The target was a bacterial ArsR regulatory protein, with this sequence: MFKVLANDTRLRLLHAVVRAGEICVTDLADSLGMKPQAVSNQLQRLADLGILACRRDGKSIFYRLIDLCVMSLLDQALCLTEEASTTIRSAKTCEG

The starting antibody Fv, numbered sequentially along each chain, was: VH: EVQLVESGGGLVQPDGSLRLSCAVSGYTFGIFTIMNWIRQTPGKGLEWVASVYYNGYTDYNPSVKGRITISRDGSKNTFYLQMNSLRAEDTAVYYCAKESYSKPFSLDIVWGQGTLVTVSS VL: DIQLTQSPSSLSASVGDRVTITCRASKSISPSGSRTFNWYQQKPGRAPKLLIYAASRLQSGVPSRFSGSGSGTDFTLTISSLQPEDFATYYCQQYWGLSWTFGQGTKVEIK

Co-folded model of the target and the binder:
Amino acid sequence: MFKVLANDTRLRLLHAVVRAGEICVTDLADSLGMKPQAVSNQLQRLADLGILACRRDGKSIFYRLIDLCVMSLLDQALCLTEEASTTIRSAKTCEG
Amino acid sequence: EVQLVESGGGLVQPDGSLRLSCAVSGYTFGIFTIMNWIRQTPGKGLEWVASVYYNGYTDYNPSVKGRITISRDGSKNTFYLQMNSLRAEDTAVYYCAKESYSKPFSLDIVWGQGTLVTVSS
Amino acid sequence: DIQLTQSPSSLSASVGDRVTITCRASKSISPSGSRTFNWYQQKPGRAPKLLIYAASRLQSGVPSRFSGSGSGTDFTLTISSLQPEDFATYYCQQYWGLSWTFGQGTKVEIK
């Protein structure tokens, strides 16, 4: 899960989905200047990880965050990662 | 409360360089936070310049790419706009803006008060 | 990129008037893209203030006399009953994809 957030392309796609709320592959590819296949591959990876959900509307597949809790979970995971890296030096409070 | 303070503006000659700073207080930079620089001129109005993501990845307006670089310090509390090869059309008030979301498409944006850059011979 | 053109460039109105400002996109914006469409108010010497986001959603703390609507290429900001504090310049904006694009602004002056 945490390694998915280190990928620049997936992060940009995730932010574009959050900005639009819901978006199909074609529109997302156009908005980011990316090839549709590259976008589709990355969105499927985010969906396989349980971050995005999709729905079909005619010929288009639309992606959205699966749940509002995903936003908090990802920020919490980042905070826990920082806490683990500082266990040798000092404890820090990670409050969301 | 989140506050953004821009600094580093001033008078500079054409083809010169200037570095702007944006100090952010009252918030920890999260995964869904994007820092933006926007400039405003009487002639062109508001124009987006550059963005930086939590992991340091950046996006630029094509009109400034190659001359302007956005960056973040290691503490994630200060953001910079390095401007090189400055031209008269770069004269503007430069704002930093914190873009974030409480939920999808629910925009929460905070602007600084701006810093003036004047490019004049 | 999408270009945004506001109309009118300026207007004068009396307190209590209904004011309508339009913003036209150079190409049609999908329903998803409309959620990245915003309206700002800016007073002299101050940063822009967000009024409307997602084309029609009122920002917290903004008076209900402000409303937004539109889709595709045509978007509208309406002030139902102009107040003295509404003297300002208004900008439409979108951030579809990588870039932010703003309209050129509409200056609203009180008669």

Every structure and every change in binding here came from computational prediction, and none was measured in the lab.

We began with heavy-chain Y101N, in CDR-H3, which weakened the predicted association with the target relative to the starting design. The tyrosine had rested against the target's Val18 and Arg19, whereas the asparagine kept only Val18. The shorter side chain probably could not span that stretch of helix as the ring had. The starting design remained our best so far, the incumbent.

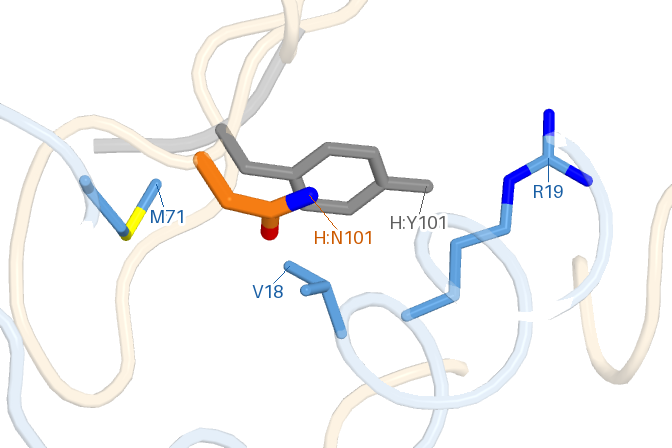
Heavy-chain Y101N, with the old side chain in gray, the new one in orange, and the target's Val18, Arg19 and Met71 in blue. Only one of the repeated predictions is pictured each time, with dashes for its possible hydrogen bonds; the text goes by what most predictions agree on, which may be fewer bonds.

In round two, where light-chain Y95Q was made, predicted affinity was about preserved. Glutamine at this CDR-L3 position lay against the target's Arg19 as tyrosine had, and light-chain Leu98 joined it there. An aromatic ring was apparently unnecessary for that contact, but with nothing gained, the tyrosine stayed.

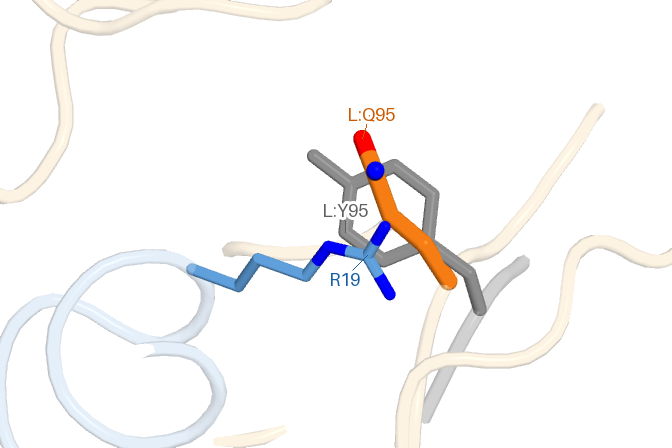
Light-chain Y95Q beside the target's Arg19.

Round three, light-chain G97A, kept computed affinity near the incumbent's baseline. The backbone hydrogen bond to the target's Arg19 survived, and the new methyl group met its Ser31 and Leu32. Elsewhere, heavy-chain Tyr54 lost its hydrogen bond to the backbone of target Leu5. Gain and loss may have cancelled, and the mutation was set aside.

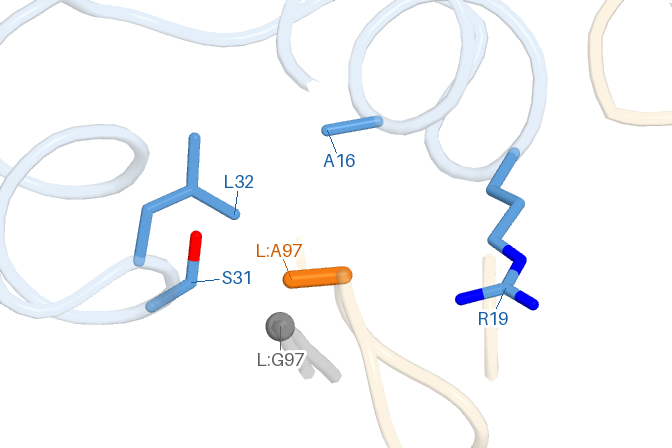
Light-chain G97A with the target's Ala16, Arg19, Ser31 and Leu32.

For heavy-chain T33Y, in round four, the affinity prediction was a decline from the incumbent. At this CDR-H1 position, threonine and tyrosine alike only grazed the target's His15, so the contacts did not explain the result. We kept the threonine.

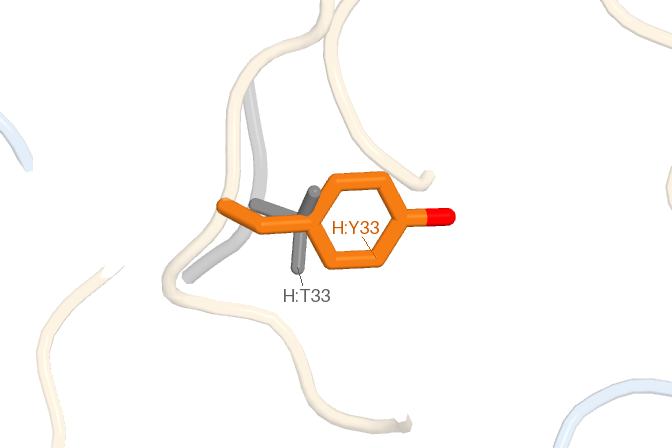
Heavy-chain T33Y, with no target residue near enough to be drawn.

In round five, heavy-chain I31F was predicted to make the antibody bind better. Isoleucine in CDR-H1 had sat among the target's Leu5, Leu11 and Leu74. Phenylalanine exchanged Leu5 for Leu14 and retained the backbone hydrogen bonds to target His15 and Asp75. Heavy-chain Pro104 also picked up target Leu68, while heavy-chain Asn55 let go of target Leu11. The larger ring plausibly filled this leucine-rich surface more fully, and the design became the incumbent.

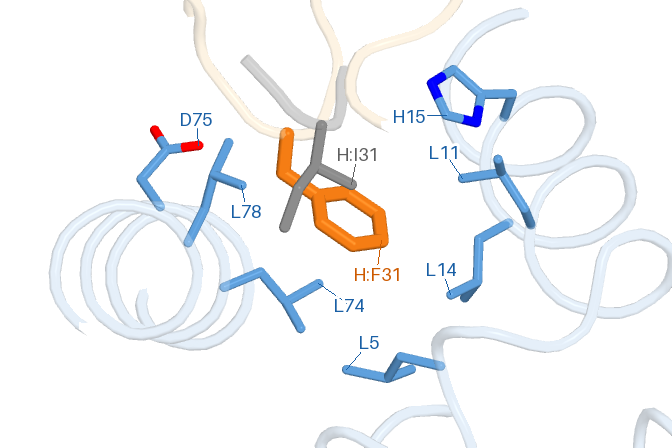
Heavy-chain I31F among the target's Leu5, Leu11, Leu14, His15, Leu74, Asp75 and Leu78.

Round six combined heavy-chain G30I, I34A and F105L, and greatly weakened the modelled association relative to the incumbent. Heavy-chain Phe105 had touched the target's Ala20 and Gly21 and shared a backbone hydrogen bond with its Val18; leucine merely brushed target Leu68. Alanine at 34 gave up the packing against target His15, and position 30 remained peripheral. The whole pose shifted, and no single mutation could be blamed. All three were dropped.

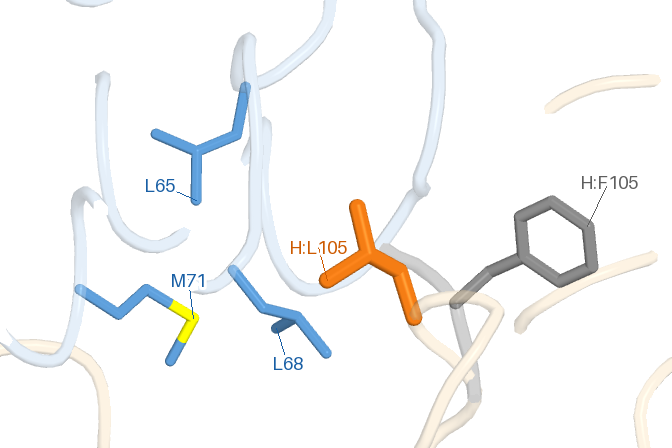
Heavy-chain F105L near the target's Leu65, Leu68 and Met71, with the old binder laid onto the new pose.

With heavy-chain F31I and T58A and light-chain F37L, in round seven, predicted affinity held roughly steady. The restored isoleucine left the target's Leu11 and Leu14 for its Phe2, Leu5 and Leu78. Heavy-chain Ala58 made a backbone hydrogen bond to target Arg12, while light-chain position 37 had no lasting contact either way. The companion mutations may have offset the loss of the ring, but the incumbent stood.

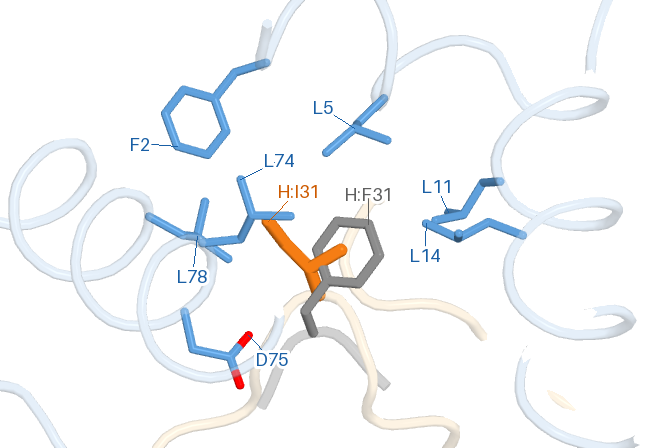
Heavy-chain F31I with the target's Phe2, Leu5, Leu11, Leu14, Leu74, Asp75 and Leu78.

Round eight, heavy-chain F32Y, lowered computed affinity far below the incumbent's. Phenylalanine had nestled among the target's Leu14, His15, Val18, Met71 and Leu74, and tyrosine retained only Met71. Heavy-chain Tyr53 and Tyr54 also came away from target Leu11. Why should one hydroxyl cost so much? It needs both room and a hydrogen-bond partner, which this largely hydrophobic pocket probably could not supply. Phenylalanine stayed.

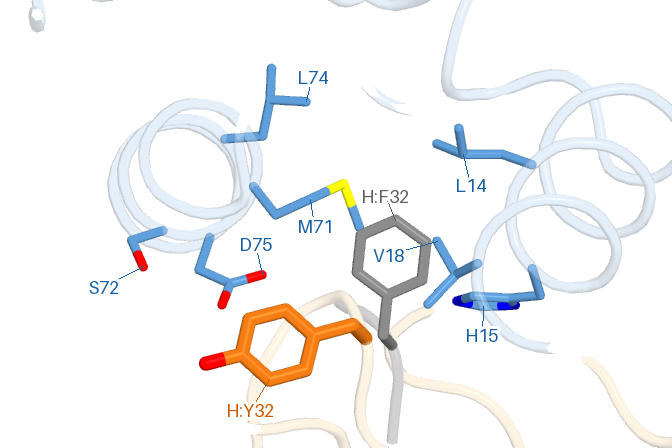
Heavy-chain F32Y with target residues including Leu14, His15, Val18, Met71 and Leu74.

For round nine, heavy-chain G30F, the affinity prediction showed no real departure from the incumbent. Glycine had skimmed the target's Asp75 and Leu78, and phenylalanine settled against Asp75. An oily ring probably had little to gain beside a charged carboxylate, and it was not carried forward.

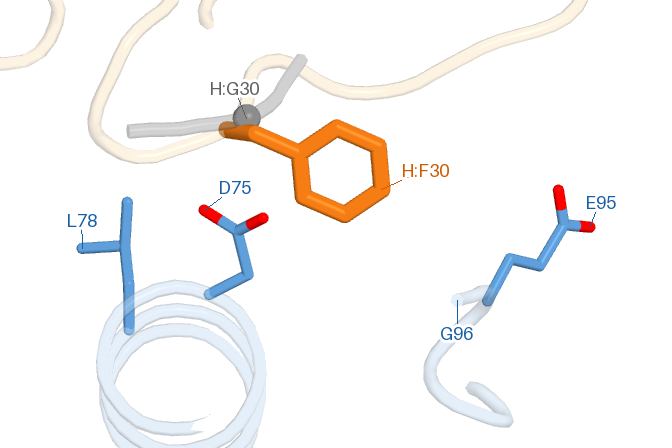
Heavy-chain G30F near the target's Asp75, Leu78, Glu95 and Gly96.

In round ten, heavy-chain T28N, F32N and K103V were predicted to make the antibody bind far worse. Position 28 lost the target's Glu95, position 32 again held only target Met71, and the valine at 103 found target Asp67 and Leu68. Putting polar asparagine into the hydrophobic pocket was the natural suspect after round eight, although this combination did not isolate it. The incumbent was unchanged.

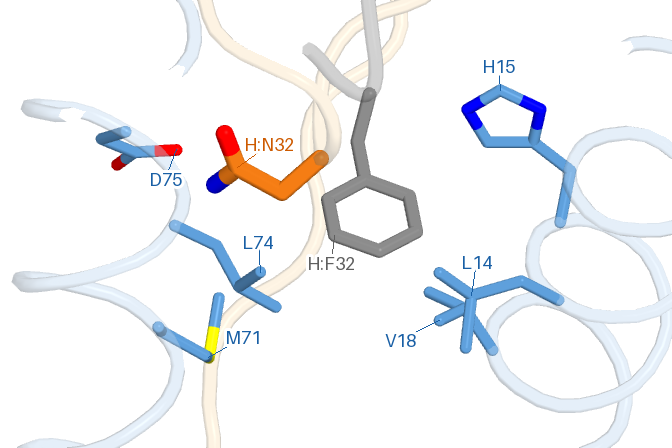
Heavy-chain F32N with the target's Leu14, His15, Val18, Met71, Leu74 and Asp75.

Round eleven combined heavy-chain I34S and K103R with light-chain G33L, and strengthened the predicted association relative to the incumbent. Arginine lay against the target's Leu68, which lysine had scarcely reached. The CDR-L1 leucine met target Ile23 and Asp27, where glycine had made no stable contact. Serine largely withdrew from target His15, and heavy-chain Glu99 gained a hydrogen bond to that histidine.

There were losses too, including the salt bridge from heavy-chain Asp59 to target Arg12. The new contacts presumably outweighed them, though the credit could not be divided. All three mutations entered the incumbent.

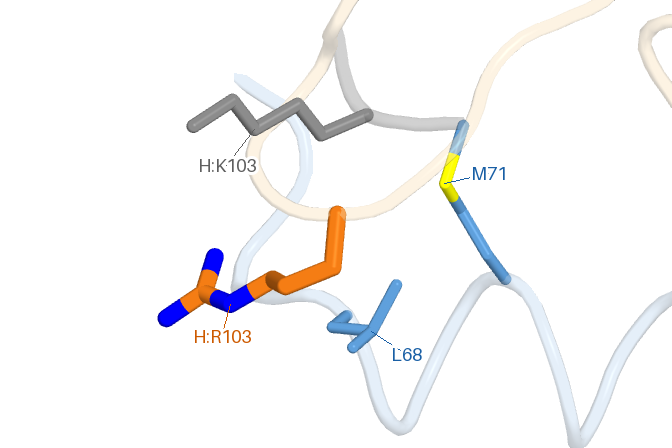
Heavy-chain K103R beside the target's Leu68 and Met71.

In round twelve, where light-chain S32L was made, predicted affinity fell steeply. The serine had touched the target's Ile23 and hydrogen-bonded to its Asp27. Leucine did neither and leaned on target Phe62. This part of CDR-L1 seemed to suit a small polar side chain, and serine was retained.

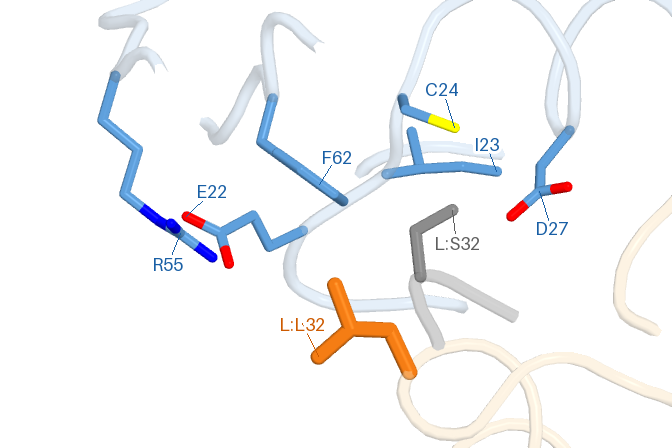
Light-chain S32L with the target's Glu22, Ile23, Cys24, Asp27, Arg55 and Phe62.

Round thirteen, heavy-chain F105G, raised computed affinity above the incumbent's baseline. By then the ring lay against the target's Val18, Leu65 and Met71. Glycine instead formed a backbone-to-backbone hydrogen bond with Val18, and neighbouring heavy-chain Pro104 took over the packing on Leu65 and Met71. Removing the side chain may have let CDR-H3 settle closer while keeping that hydrophobic patch covered. This design became the incumbent.

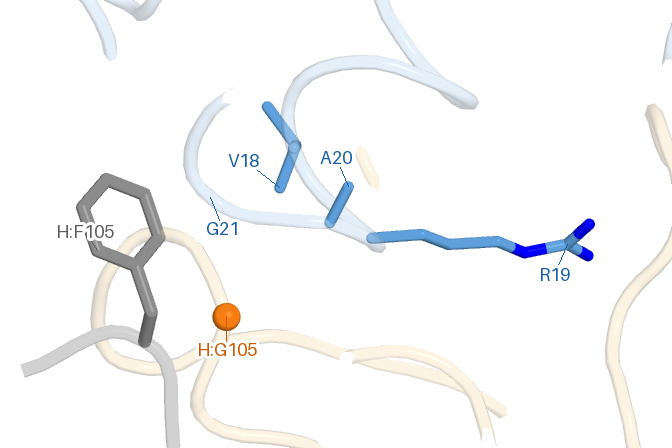
Heavy-chain F105G near the target's Val18, Arg19, Ala20 and Gly21, with the old binder laid onto the new pose.

For light-chain S99Q, in round fourteen, expected affinity was essentially that of the incumbent. Both side chains made only glancing contact with the target's Arg19, so the extra length apparently found nothing useful. We kept the serine.

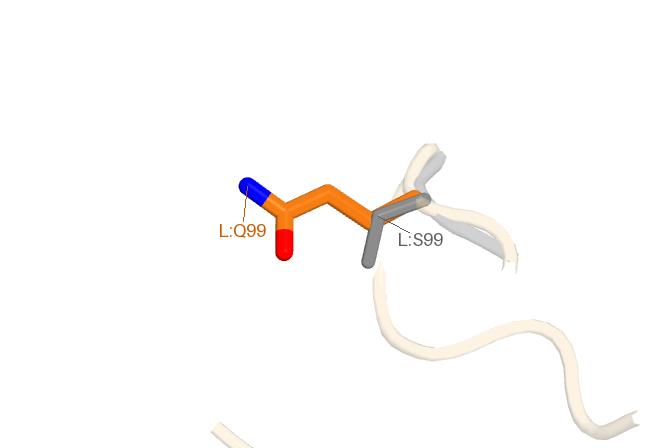
Light-chain S99Q, with no target residue close enough to appear.

In round fifteen, light-chain Y95N was predicted to make the antibody bind far worse. Tyrosine had rested on the target's Arg19, but the asparagine variant could not be placed reliably on the target, leaving its contacts unknown. Since glutamine had been tolerated in an earlier background, one tentative reading was that asparagine was too short to reach. The mutation was discarded.

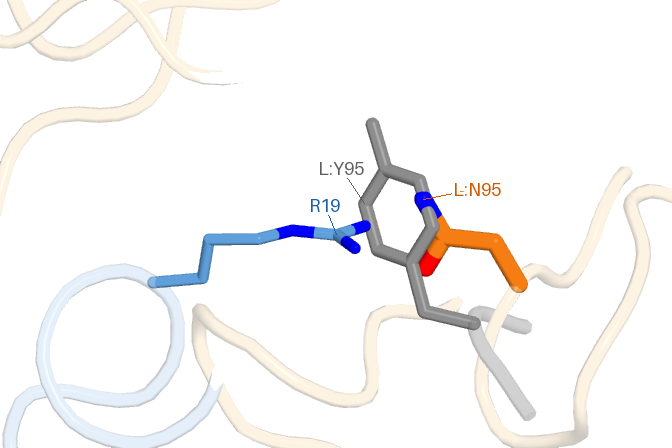
Light-chain Y95N with the target's Arg19.

Round sixteen combined heavy-chain F31I and Y57G with light-chain G97K, and weakened the modelled association relative to the incumbent. Isoleucine traded the target's Leu14 for its Leu78. Removing the CDR-H2 tyrosine cost its packing against target Asp8, Leu11 and Arg12, along with its hydrogen bond to that arginine. Lysine lost the backbone hydrogen bonds glycine had made to target Arg19 and Ser31. Any of these could have contributed, and none of the mutations was kept.

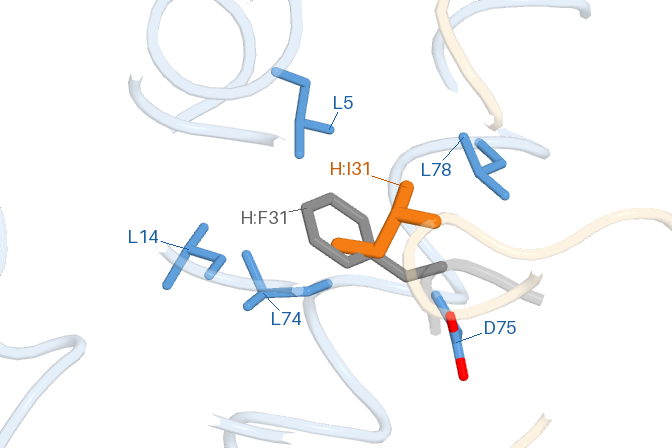
Heavy-chain F31I among the target's Leu5, Leu14, Leu74, Asp75 and Leu78.

The best design was therefore the one from round thirteen, carrying heavy-chain I31F, I34S, K103R and F105G and light-chain G33L. Its interface was modelled with confidence, and it was predicted to bind far better than the start. Its sequence was: VH: EVQLVESGGGLVQPDGSLRLSCAVSGYTFGFFTSMNWIRQTPGKGLEWVASVYYNGYTDYNPSVKGRITISRDGSKNTFYLQMNSLRAEDTAVYYCAKESYSRPGSLDIVWGQGTLVTVSS VL: DIQLTQSPSSLSASVGDRVTITCRASKSISPSLSRTFNWYQQKPGRAPKLLIYAASRLQSGVPSRFSGSGSGTDFTLTISSLQPEDFATYYCQQYWGLSWTFGQGTKVEIK

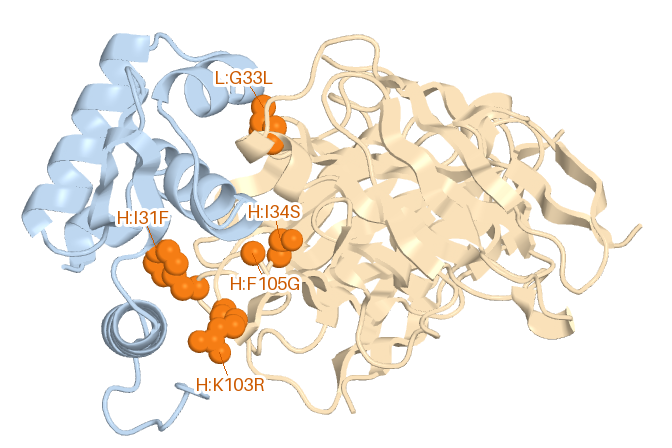
The whole final complex, with the target in pale blue, the binder in pale orange, and side chains that differ from the start as orange spheres.

So what did this target want from a binder? The predictions favored phenylalanines at heavy-chain 31 and 32, against the hydrophobic helical surface around target Leu14 and Leu74. They favored surrounding target Arg19 with heavy-chain Tyr101 and a side chain of sufficient reach at light-chain 95, alongside a salt bridge from heavy-chain Glu99 that was never varied. Small residues suited two places: glycine at heavy-chain 105, for a backbone contact with target Val18, and serine at light-chain 32, beside target Ile23. Heavy-chain Ser34, Tyr57 and Arg103 and light-chain Leu33 also belonged to the favored design, but were tested only in combinations.

The predictions argued against polar groups at heavy-chain 32, tyrosine at heavy-chain 33, leucine at light-chain 32, and shortening either tyrosine beside target Arg19 to asparagine. Larger side chains at the fringe, at heavy-chain 30 or light-chain 99, brought no predicted benefit.